Scientist: The target is the ParE toxin of the parDE type II toxin-antitoxin system from Rubritalea.

Target sequence: MADYKLSLLAEEDLISIYAYTYETWGIEQLDTYKGYLTKALEEITADPFGIGSKSRDDLAEGCRTYRVQHHYYVYRVKNSTVETARVLHEYMDFHLQTKESYFPI

Starting nanobody, numbered sequentially along the chain: QVQLQESGGGLVQAGGSLRLSCAASGSISSFFGVGWYRQAPGKQRELVAVILREIILYADSVKGRFTISRDNAKNTVYLQMDSLRPEDTAVYYCNAAKGVLSTNEYWGQGTQVTVSS

A model of the two together, with the target as the first chain:
């Protein structure tokens, strides 16, 4: 199984999703949605180029996206590690929200 | 490997208080999240309170009555439970997650809390 890293921005994205979910639907939905996000990252790390993963070299070289509910993981694979730059809501402008410098070091 | 051990459970009358402690066998100060879950007989385990980096969240049923905190110097997480009710009766589990997701998390063995009317 490949390893993973989350950028500081991706962590902040997840924190914002958690806060919004908690404030809007409560702690049970927060727990459920955290499970969806976790399972999706596990699927990505098990098969980073598998079904459900889309090439997005237009965002950054080697960039891929993977949908989970109403959000997308924005990531790439480097040195057998899934590097996640952002976790973006489906309505966001991915080009505006994704830069090469956002990937974790 | 981090091991978590809960303590402080027991039998208490409704309206009473208990303070649960969760001792970690190693440093958890850099962990993203620490929290408490509970499971009543025949029910699914539910999240009670959690510290996610700087954010503290509570289940609606415990807001204003329970307070989660941690002491990084002692590698210990606390749950102060005040104004206890019979419906708070459950096994309480400590949880610690290295990252913002649940992919690297540790669980304690649980401590029984019983609130009598």
């Amino acid at each position: 199984m490949a390893d993973y890293k989350l950028s500081l921005l991706a962590e902040e994205d997840l924190i914002s999703i958690y806060a919004y979910t908690y404030e809007t639907w409560g702690i049970e939905q927060l727990d459920t949605y955290k499970g969806y996000l976790t399972k999706a990252l596990e699927e990505i790390t098990a098969d980073p180029f598998g079904i459900g993963s889309k090439s997005r070299d237009d965002l950054a070289e080697g960039c891929r996206t993977y949908r989970v509910q109403h959000h997308y993981y924005v990531y790439r694979v480097k040195n057998s590690t899934v590097e996640t730059a952002r976790v973006l809501h489906e309505y966001m402008d991915f080009h505006l929200q994704t830069k090469e410098s956002y990937f974790p070091i | 490997q981090v091991q978590l051990q809960e303590s402080g459970g027991g039998l208490v009358q409704a309206g009473g208080s208990l303070r649960l402690s969760c001792a970690a066998s190693g440093s958890i100060s850099s962990f993203f999240g620490v929290g408490w879950y509970r499971q009543a007989p025949g029910k699914q385990r539910e999240l009670v309170a959690v510290i996610l980096r700087e954010i503290i969240l509570y289940a609606d049923s415990v807001k204003g009555r329970f307070t989660i905190s941690r002491d990084n110097a002692k590698n210990t997480v606390y749950l102060q439970m005040d104004s206890l009710r019979p419906e708070d009766t459950a096994v309480y589990y400590c949880n610690a997650a290295k990252g913002v997701l649940s992919t690297n998390e540790y669980w304690g063995q649980g401590t029984q809390v019983t609130v009598s009317s």

Colleague: Every structure here, and every gain, loss or tie, is computed rather than measured.

Scientist: Could L101Y weaken the interaction with the target?

Colleague: Yes, it likely weakens it greatly. The binder's Leu101, in CDR3, sits against the target's helical residues Leu14, Leu37, Thr38 and Leu41. With tyrosine, no reliable binding pose emerges. Perhaps its ring is too bulky for this mostly hydrophobic site.

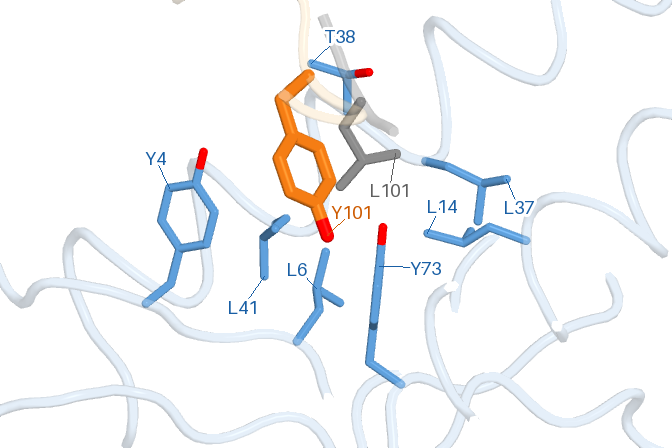
L101Y near the target's Leu14, Leu37 and Leu41, with the old side chain gray, the new one orange and target residues blue. Only one of the repeated predictions is pictured each time, with dashes for its possible hydrogen bonds; only those that persist from model to model count as bonds in the text.

Scientist: Is I55V something I'd regret ordering, binding-wise?

Colleague: Not really; predicted binding is about unchanged. Both side chains at this CDR2 position touch the target's Ile15, so the extra carbon seems dispensable, although the binder's Leu57 and Lys63 lose contact with the target's Tyr22. The starting design remains the incumbent.

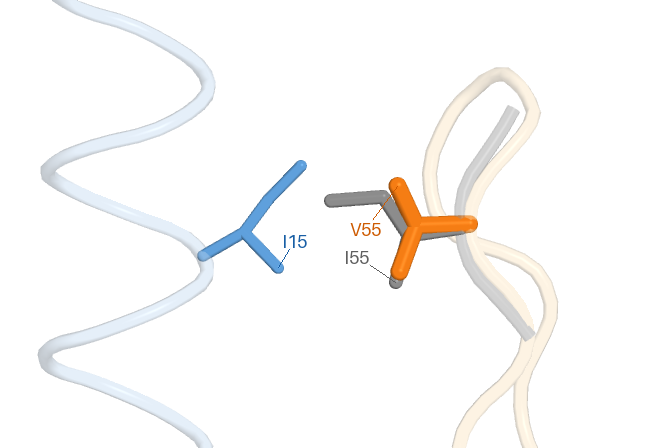
I55V beside the target's Ile15, with the old binder overlaid on the new pose.

Scientist: Is binding preserved in the L52Y variant?

Colleague: Preserved and greatly improved, by prediction. In CDR2, leucine rests against the target's Tyr18. Tyrosine keeps that contact and adds a hydrogen bond to the target's Lys34, probably thanks to its longer reach and hydroxyl. The binder's framework residues Tyr37 and Leu47 also settle against the target's Asp31. This variant becomes the incumbent.

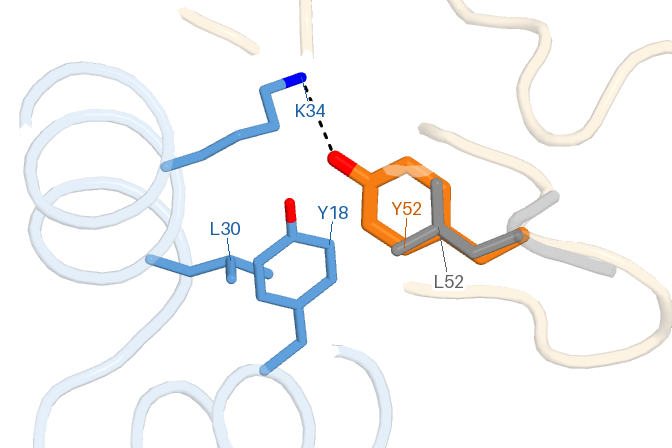
L52Y with the target's Tyr18, Leu30 and Lys34.

Scientist: Does V100R weaken the interaction?

Colleague: Yes, the predicted weakening is large. The binder's Val100, in CDR3, nestles against the target's Leu14 and Tyr18, and its backbone hydrogen-bonds to Tyr18. Arginine yields no dependable pose, plausibly because a long, charged side chain is hard to bury there.

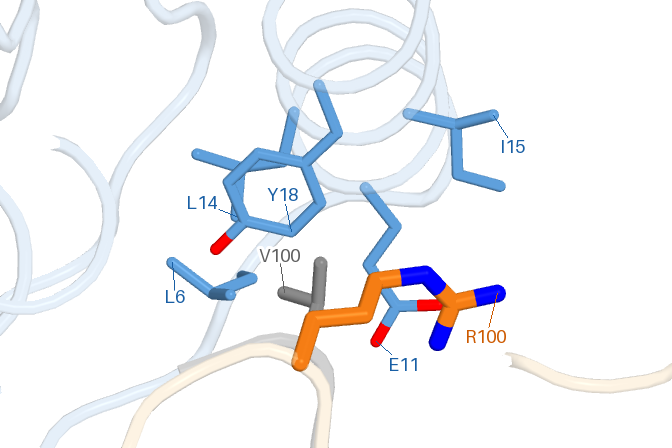
V100R near the target's Glu11, Leu14, Ile15 and Tyr18.

Scientist: A basic question: what does A59V do to affinity?

Colleague: It's predicted to reduce it sharply. Alanine at this CDR2 position only grazes the target's Ile27, while valine presses against it. But the binder's Tyr37 loses its hydrogen bond to the target's Asp31, and both Tyr37 and Leu47 lose their packing there. The added bulk may prop the framework away.

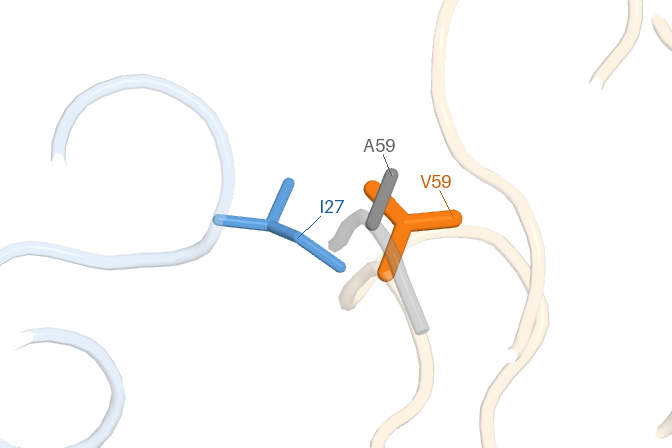
A59V beside the target's Ile27.

Scientist: Would L101F bind any differently from the incumbent?

Colleague: Yes, much more weakly in the model. Phenylalanine keeps leucine's contacts and also reaches the target's Tyr4, Leu6 and Thr38. Yet the framework rearranges: the binder's Gln44 and Arg45 engage the target's Glu28 and Asp31, while Tyr37 and Leu47 let go of Asp31. The ring may fit only by shifting the whole binder.

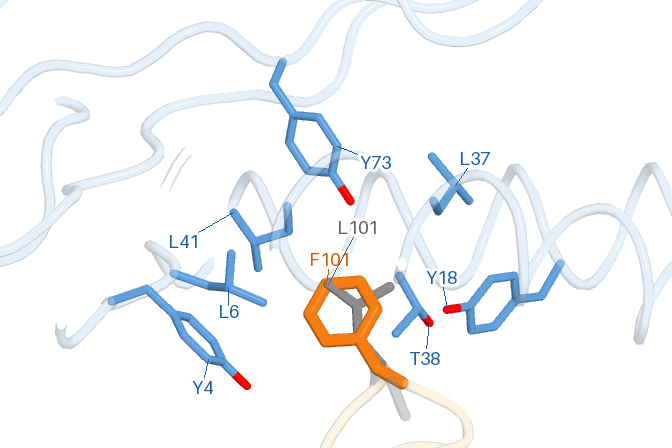
L101F among the target's Tyr4, Leu6, Leu37, Thr38 and Leu41.

Scientist: Could L101I weaken the interaction?

Colleague: Yes, it likely weakens it. Isoleucine still meets the target's Leu14, Leu37 and Leu41, and gains a backbone hydrogen bond to Tyr4. However, the binder's neighbouring Ser102 loses its hydrogen bond and packing with the target's Thr38. The size is the same, so branching nearer the backbone may be what disturbs the loop.

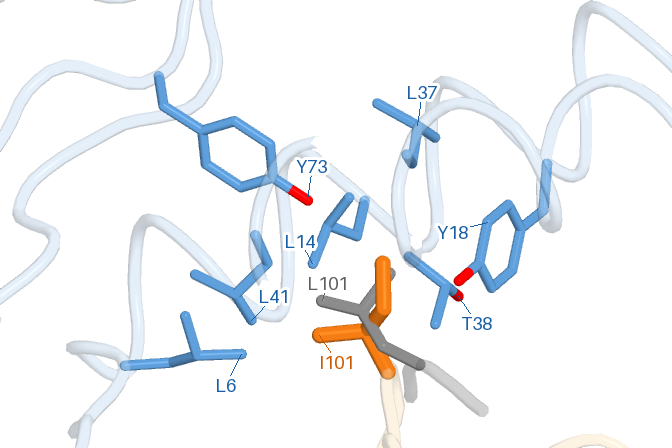
L101I among the target's Leu14, Leu37, Thr38 and Leu41.

Scientist: Would I regret ordering L101A?

Colleague: Probably; predicted binding gets much worse. Alanine gives up the target's Leu14, Leu37 and Leu41, contacting Tyr4 instead. The binder's Ser102 comes off the target's Thr38, and the binder's Tyr52 loses its hydrogen bond to Lys34, though Glu105 forms a salt bridge with that lysine. The site seems to need filling with leucine's particular size and shape.

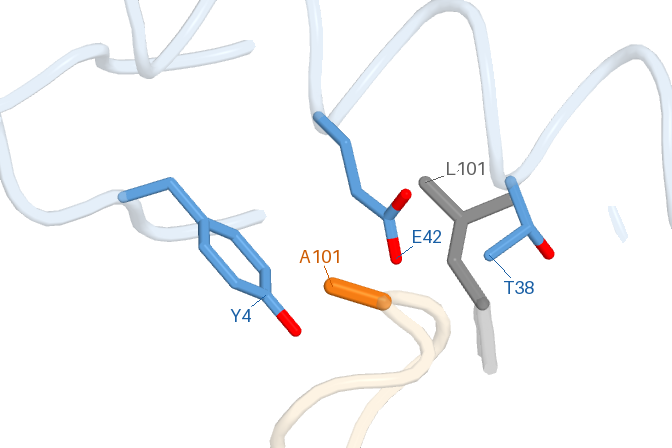
L101A near the target's Tyr4, Thr38 and Glu42, with the old binder overlaid on the new pose.

Scientist: Does the T103Y variant preserve binding?

Colleague: No, predicted binding is reduced. The binder's Thr103, in CDR3, lies against the target's Tyr4 and Glu42 and hydrogen-bonds to Tyr4. Tyrosine keeps the packing and bonds to the backbone of the target's Thr38 and Glu42, but forfeits the Tyr4 bond. The binder's Leu47 also leaves the target's Asp31. The new bonds apparently don't compensate.

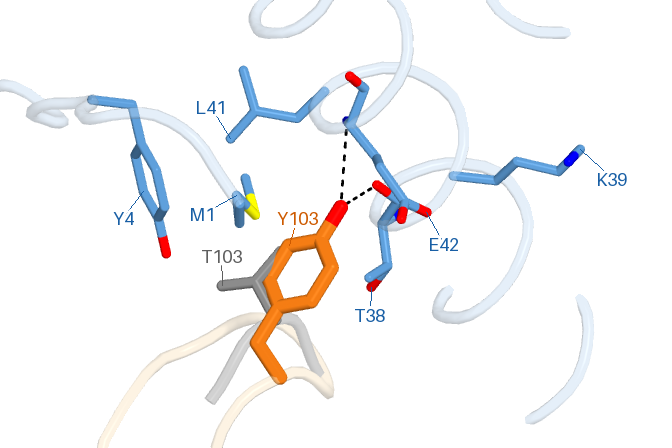
T103Y with the target's Tyr4, Thr38 and Glu42.

Scientist: Does S102F weaken the interaction?

Colleague: No, the modelled interaction tightens. In CDR3, serine touches the target's Thr38. Phenylalanine keeps the backbone hydrogen bond to Thr38 and lays its ring against the target's Tyr18 and Lys34, whose long aliphatic stem can suit a ring. The binder's Leu101 now reaches the target's Leu6 and Tyr73, and Val100 reaches Glu11, suggesting a better-seated loop. L52Y/S102F is the new incumbent.

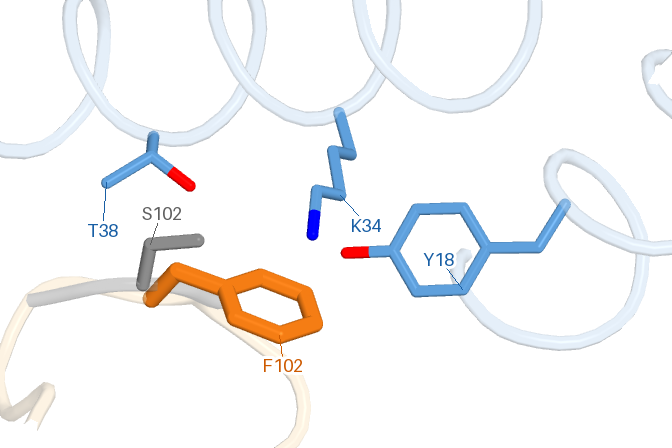
S102F with the target's Tyr18, Lys34 and Thr38.

Scientist: What does L101F do to affinity on this new background?

Colleague: It's expected to cut it severely. Leucine here touches the target's Leu6, Leu14, Leu37, Leu41 and Tyr73, whereas phenylalanine gives no trustworthy pose. The site still appears too snug for a ring.

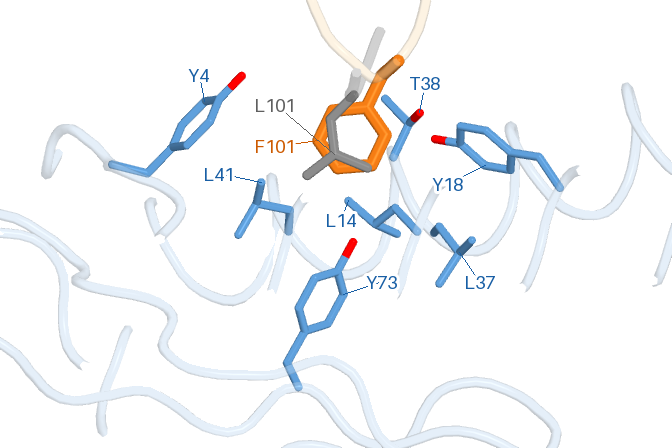
L101F near the target's Leu14, Leu37, Leu41 and Tyr73.

Scientist: Would Y58I bind any differently from the incumbent?

Colleague: Yes, far more weakly, the prediction says. Both side chains at this CDR2 position merely skim the target's Tyr22 and Ile27, so direct contacts don't explain it. In CDR3, the backbone hydrogen bond to the target's Thr38 passes from Phe102 to Leu101, and Thr103 leaves the target's Glu42.

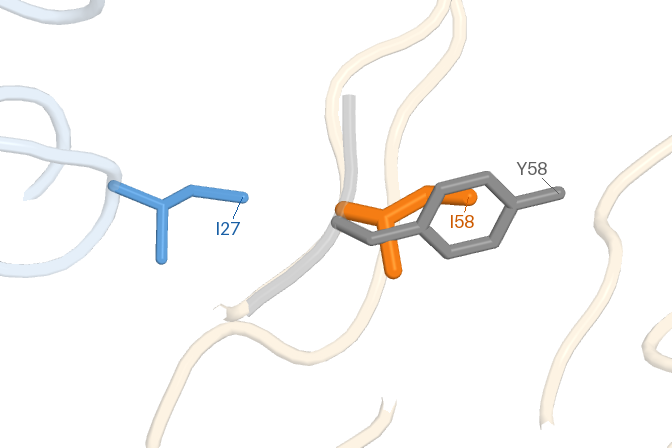
Y58I near the target's Ile27.

Scientist: Could T103F weaken the interaction?

Colleague: Yes, it likely weakens it a great deal. The ring covers the target's Tyr4, Thr38, Leu41 and Glu42, but threonine's hydrogen bond to Tyr4 is gone. The binder's Leu101 withdraws from the target's Leu6 and Tyr73, and Phe102 from Tyr18. Both aromatics tried here suggest that a small hydrogen-bonding residue fits better.

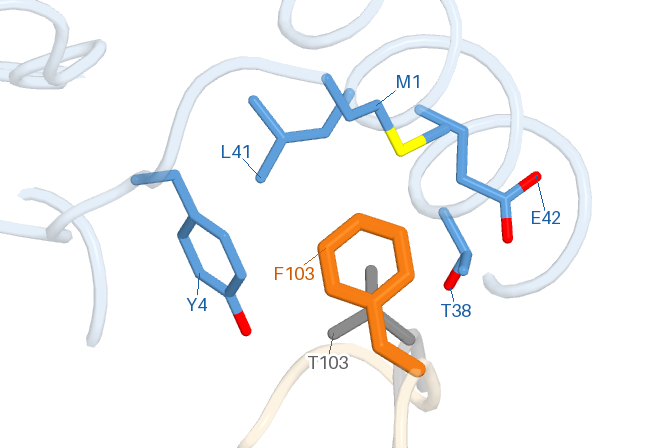
T103F with the target's Tyr4, Thr38, Leu41 and Glu42.

Scientist: Is F102I an order I'd regret?

Colleague: Probably; computed binding falls steeply. Isoleucine keeps the target's Lys34 but loses Tyr18 and the backbone bond to Thr38. The binder's Phe32 also leaves the target's Tyr18, and Tyr37 leaves Asp31, despite new contacts from CDR2. Hydrophobicity alone seems insufficient without the flat ring.

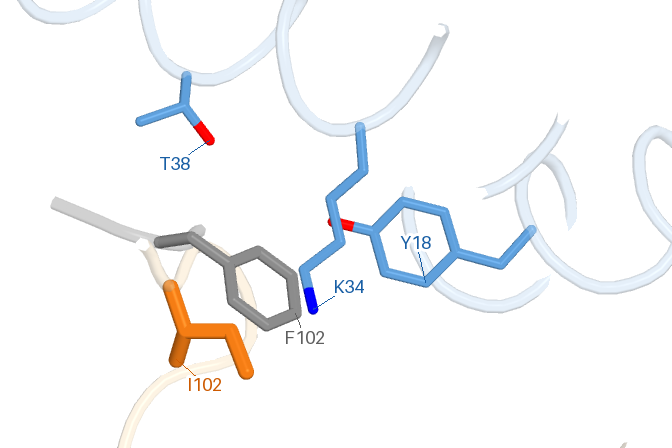
F102I with the target's Tyr18, Lys34 and Thr38.

Scientist: Is binding preserved with Y58R?

Colleague: No, it's greatly reduced in the model. Arginine, like tyrosine, hardly meets the target, yet the binder's Tyr37 and Leu47 detach from the target's Asp31. Its own contacts offer no explanation; Tyr58 may instead support the nanobody's local shape.

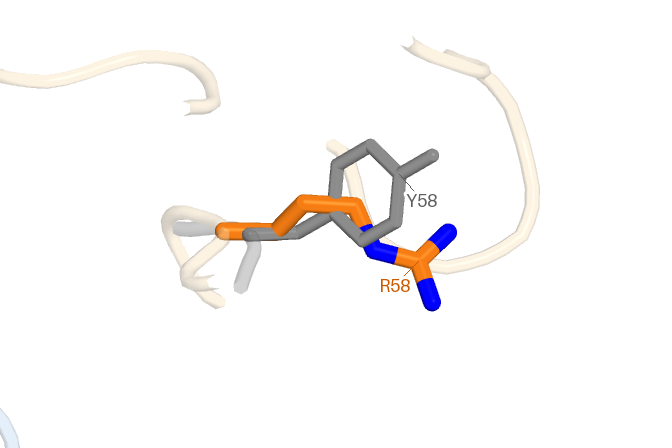
Y58R, with the old binder overlaid on the new pose and no target residue close enough to draw.

Scientist: Does F102Y weaken the interaction?

Colleague: Yes, heavily, by prediction. Tyrosine keeps the target's Lys34 and the Thr38 backbone bond, touches Gly35 and hydrogen-bonds to Asp31, but leaves Tyr18. Meanwhile the binder's Tyr37 loses its hydrogen bonds to the target's Asp31 and Lys34. The added hydroxyl may compete with Tyr37 for the aspartate.

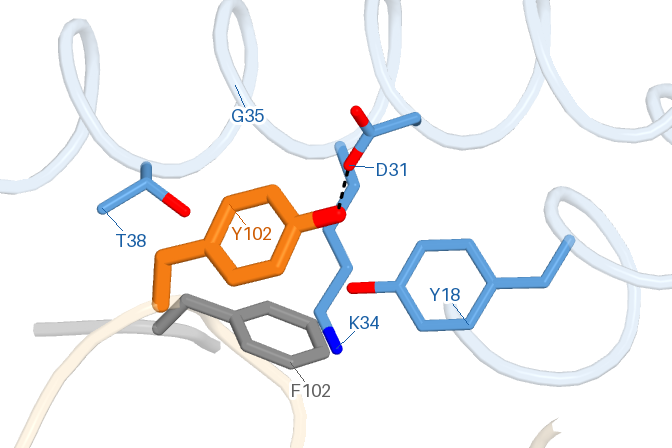
F102Y with the target's Tyr18, Asp31, Lys34, Gly35 and Thr38.

Scientist: And what does L57V do to affinity?

Colleague: It lowers predicted affinity sharply. In CDR2, leucine leans on the target's Tyr22; valine touches Ile27 and Leu30 as well. But the binder's Tyr37 and Leu47 again lose the target's Asp31. The shorter side chain may draw CDR2 inward at the framework's expense.

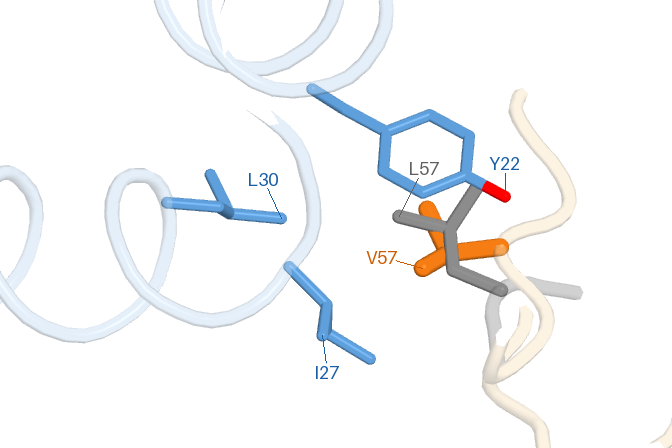
L57V with the target's Tyr22, Ile27 and Leu30.

Scientist: Which design comes out best overall?

Colleague: L52Y/S102F, which has a confidently modelled interface and is predicted to bind far better than the start.

Final sequence: QVQLQESGGGLVQAGGSLRLSCAASGSISSFFGVGWYRQAPGKQRELVAVIYREIILYADSVKGRFTISRDNAKNTVYLQMDSLRPEDTAVYYCNAAKGVLFTNEYWGQGTQVTVSS

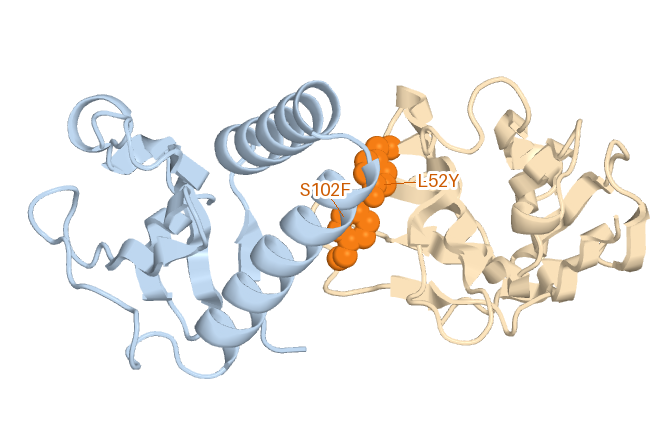
The final complex, with the target pale blue, the binder pale orange and the side chains changed by L52Y/S102F as orange spheres.

Scientist: So what does this target want from a binder?

Colleague: The predictions favor a closely fitted CDR3: compact, hydrophobic Val100 against the target's Leu14 and Tyr18, Leu101 in the site lined by Leu14, Leu37 and Leu41, Phe102 against Tyr18 and Lys34, and small, polar Thr103 bonding to Tyr4.

In CDR2, they favor Tyr52 bonding to the target's Lys34, Leu57 against Tyr22, and keeping Tyr58 and a small Ala59, while position 55 accepts isoleucine or valine. The framework's Tyr37 and Leu47 should stay on the target's Asp31, since losing that grip repeatedly accompanies large predicted drops.

They disfavor arginine at binder position 100, rings, isoleucine or alanine at 101, isoleucine or tyrosine at 102, and aromatics at 103. Extra contacts at a mutated residue often come with weaker predicted binding when established ones are lost elsewhere.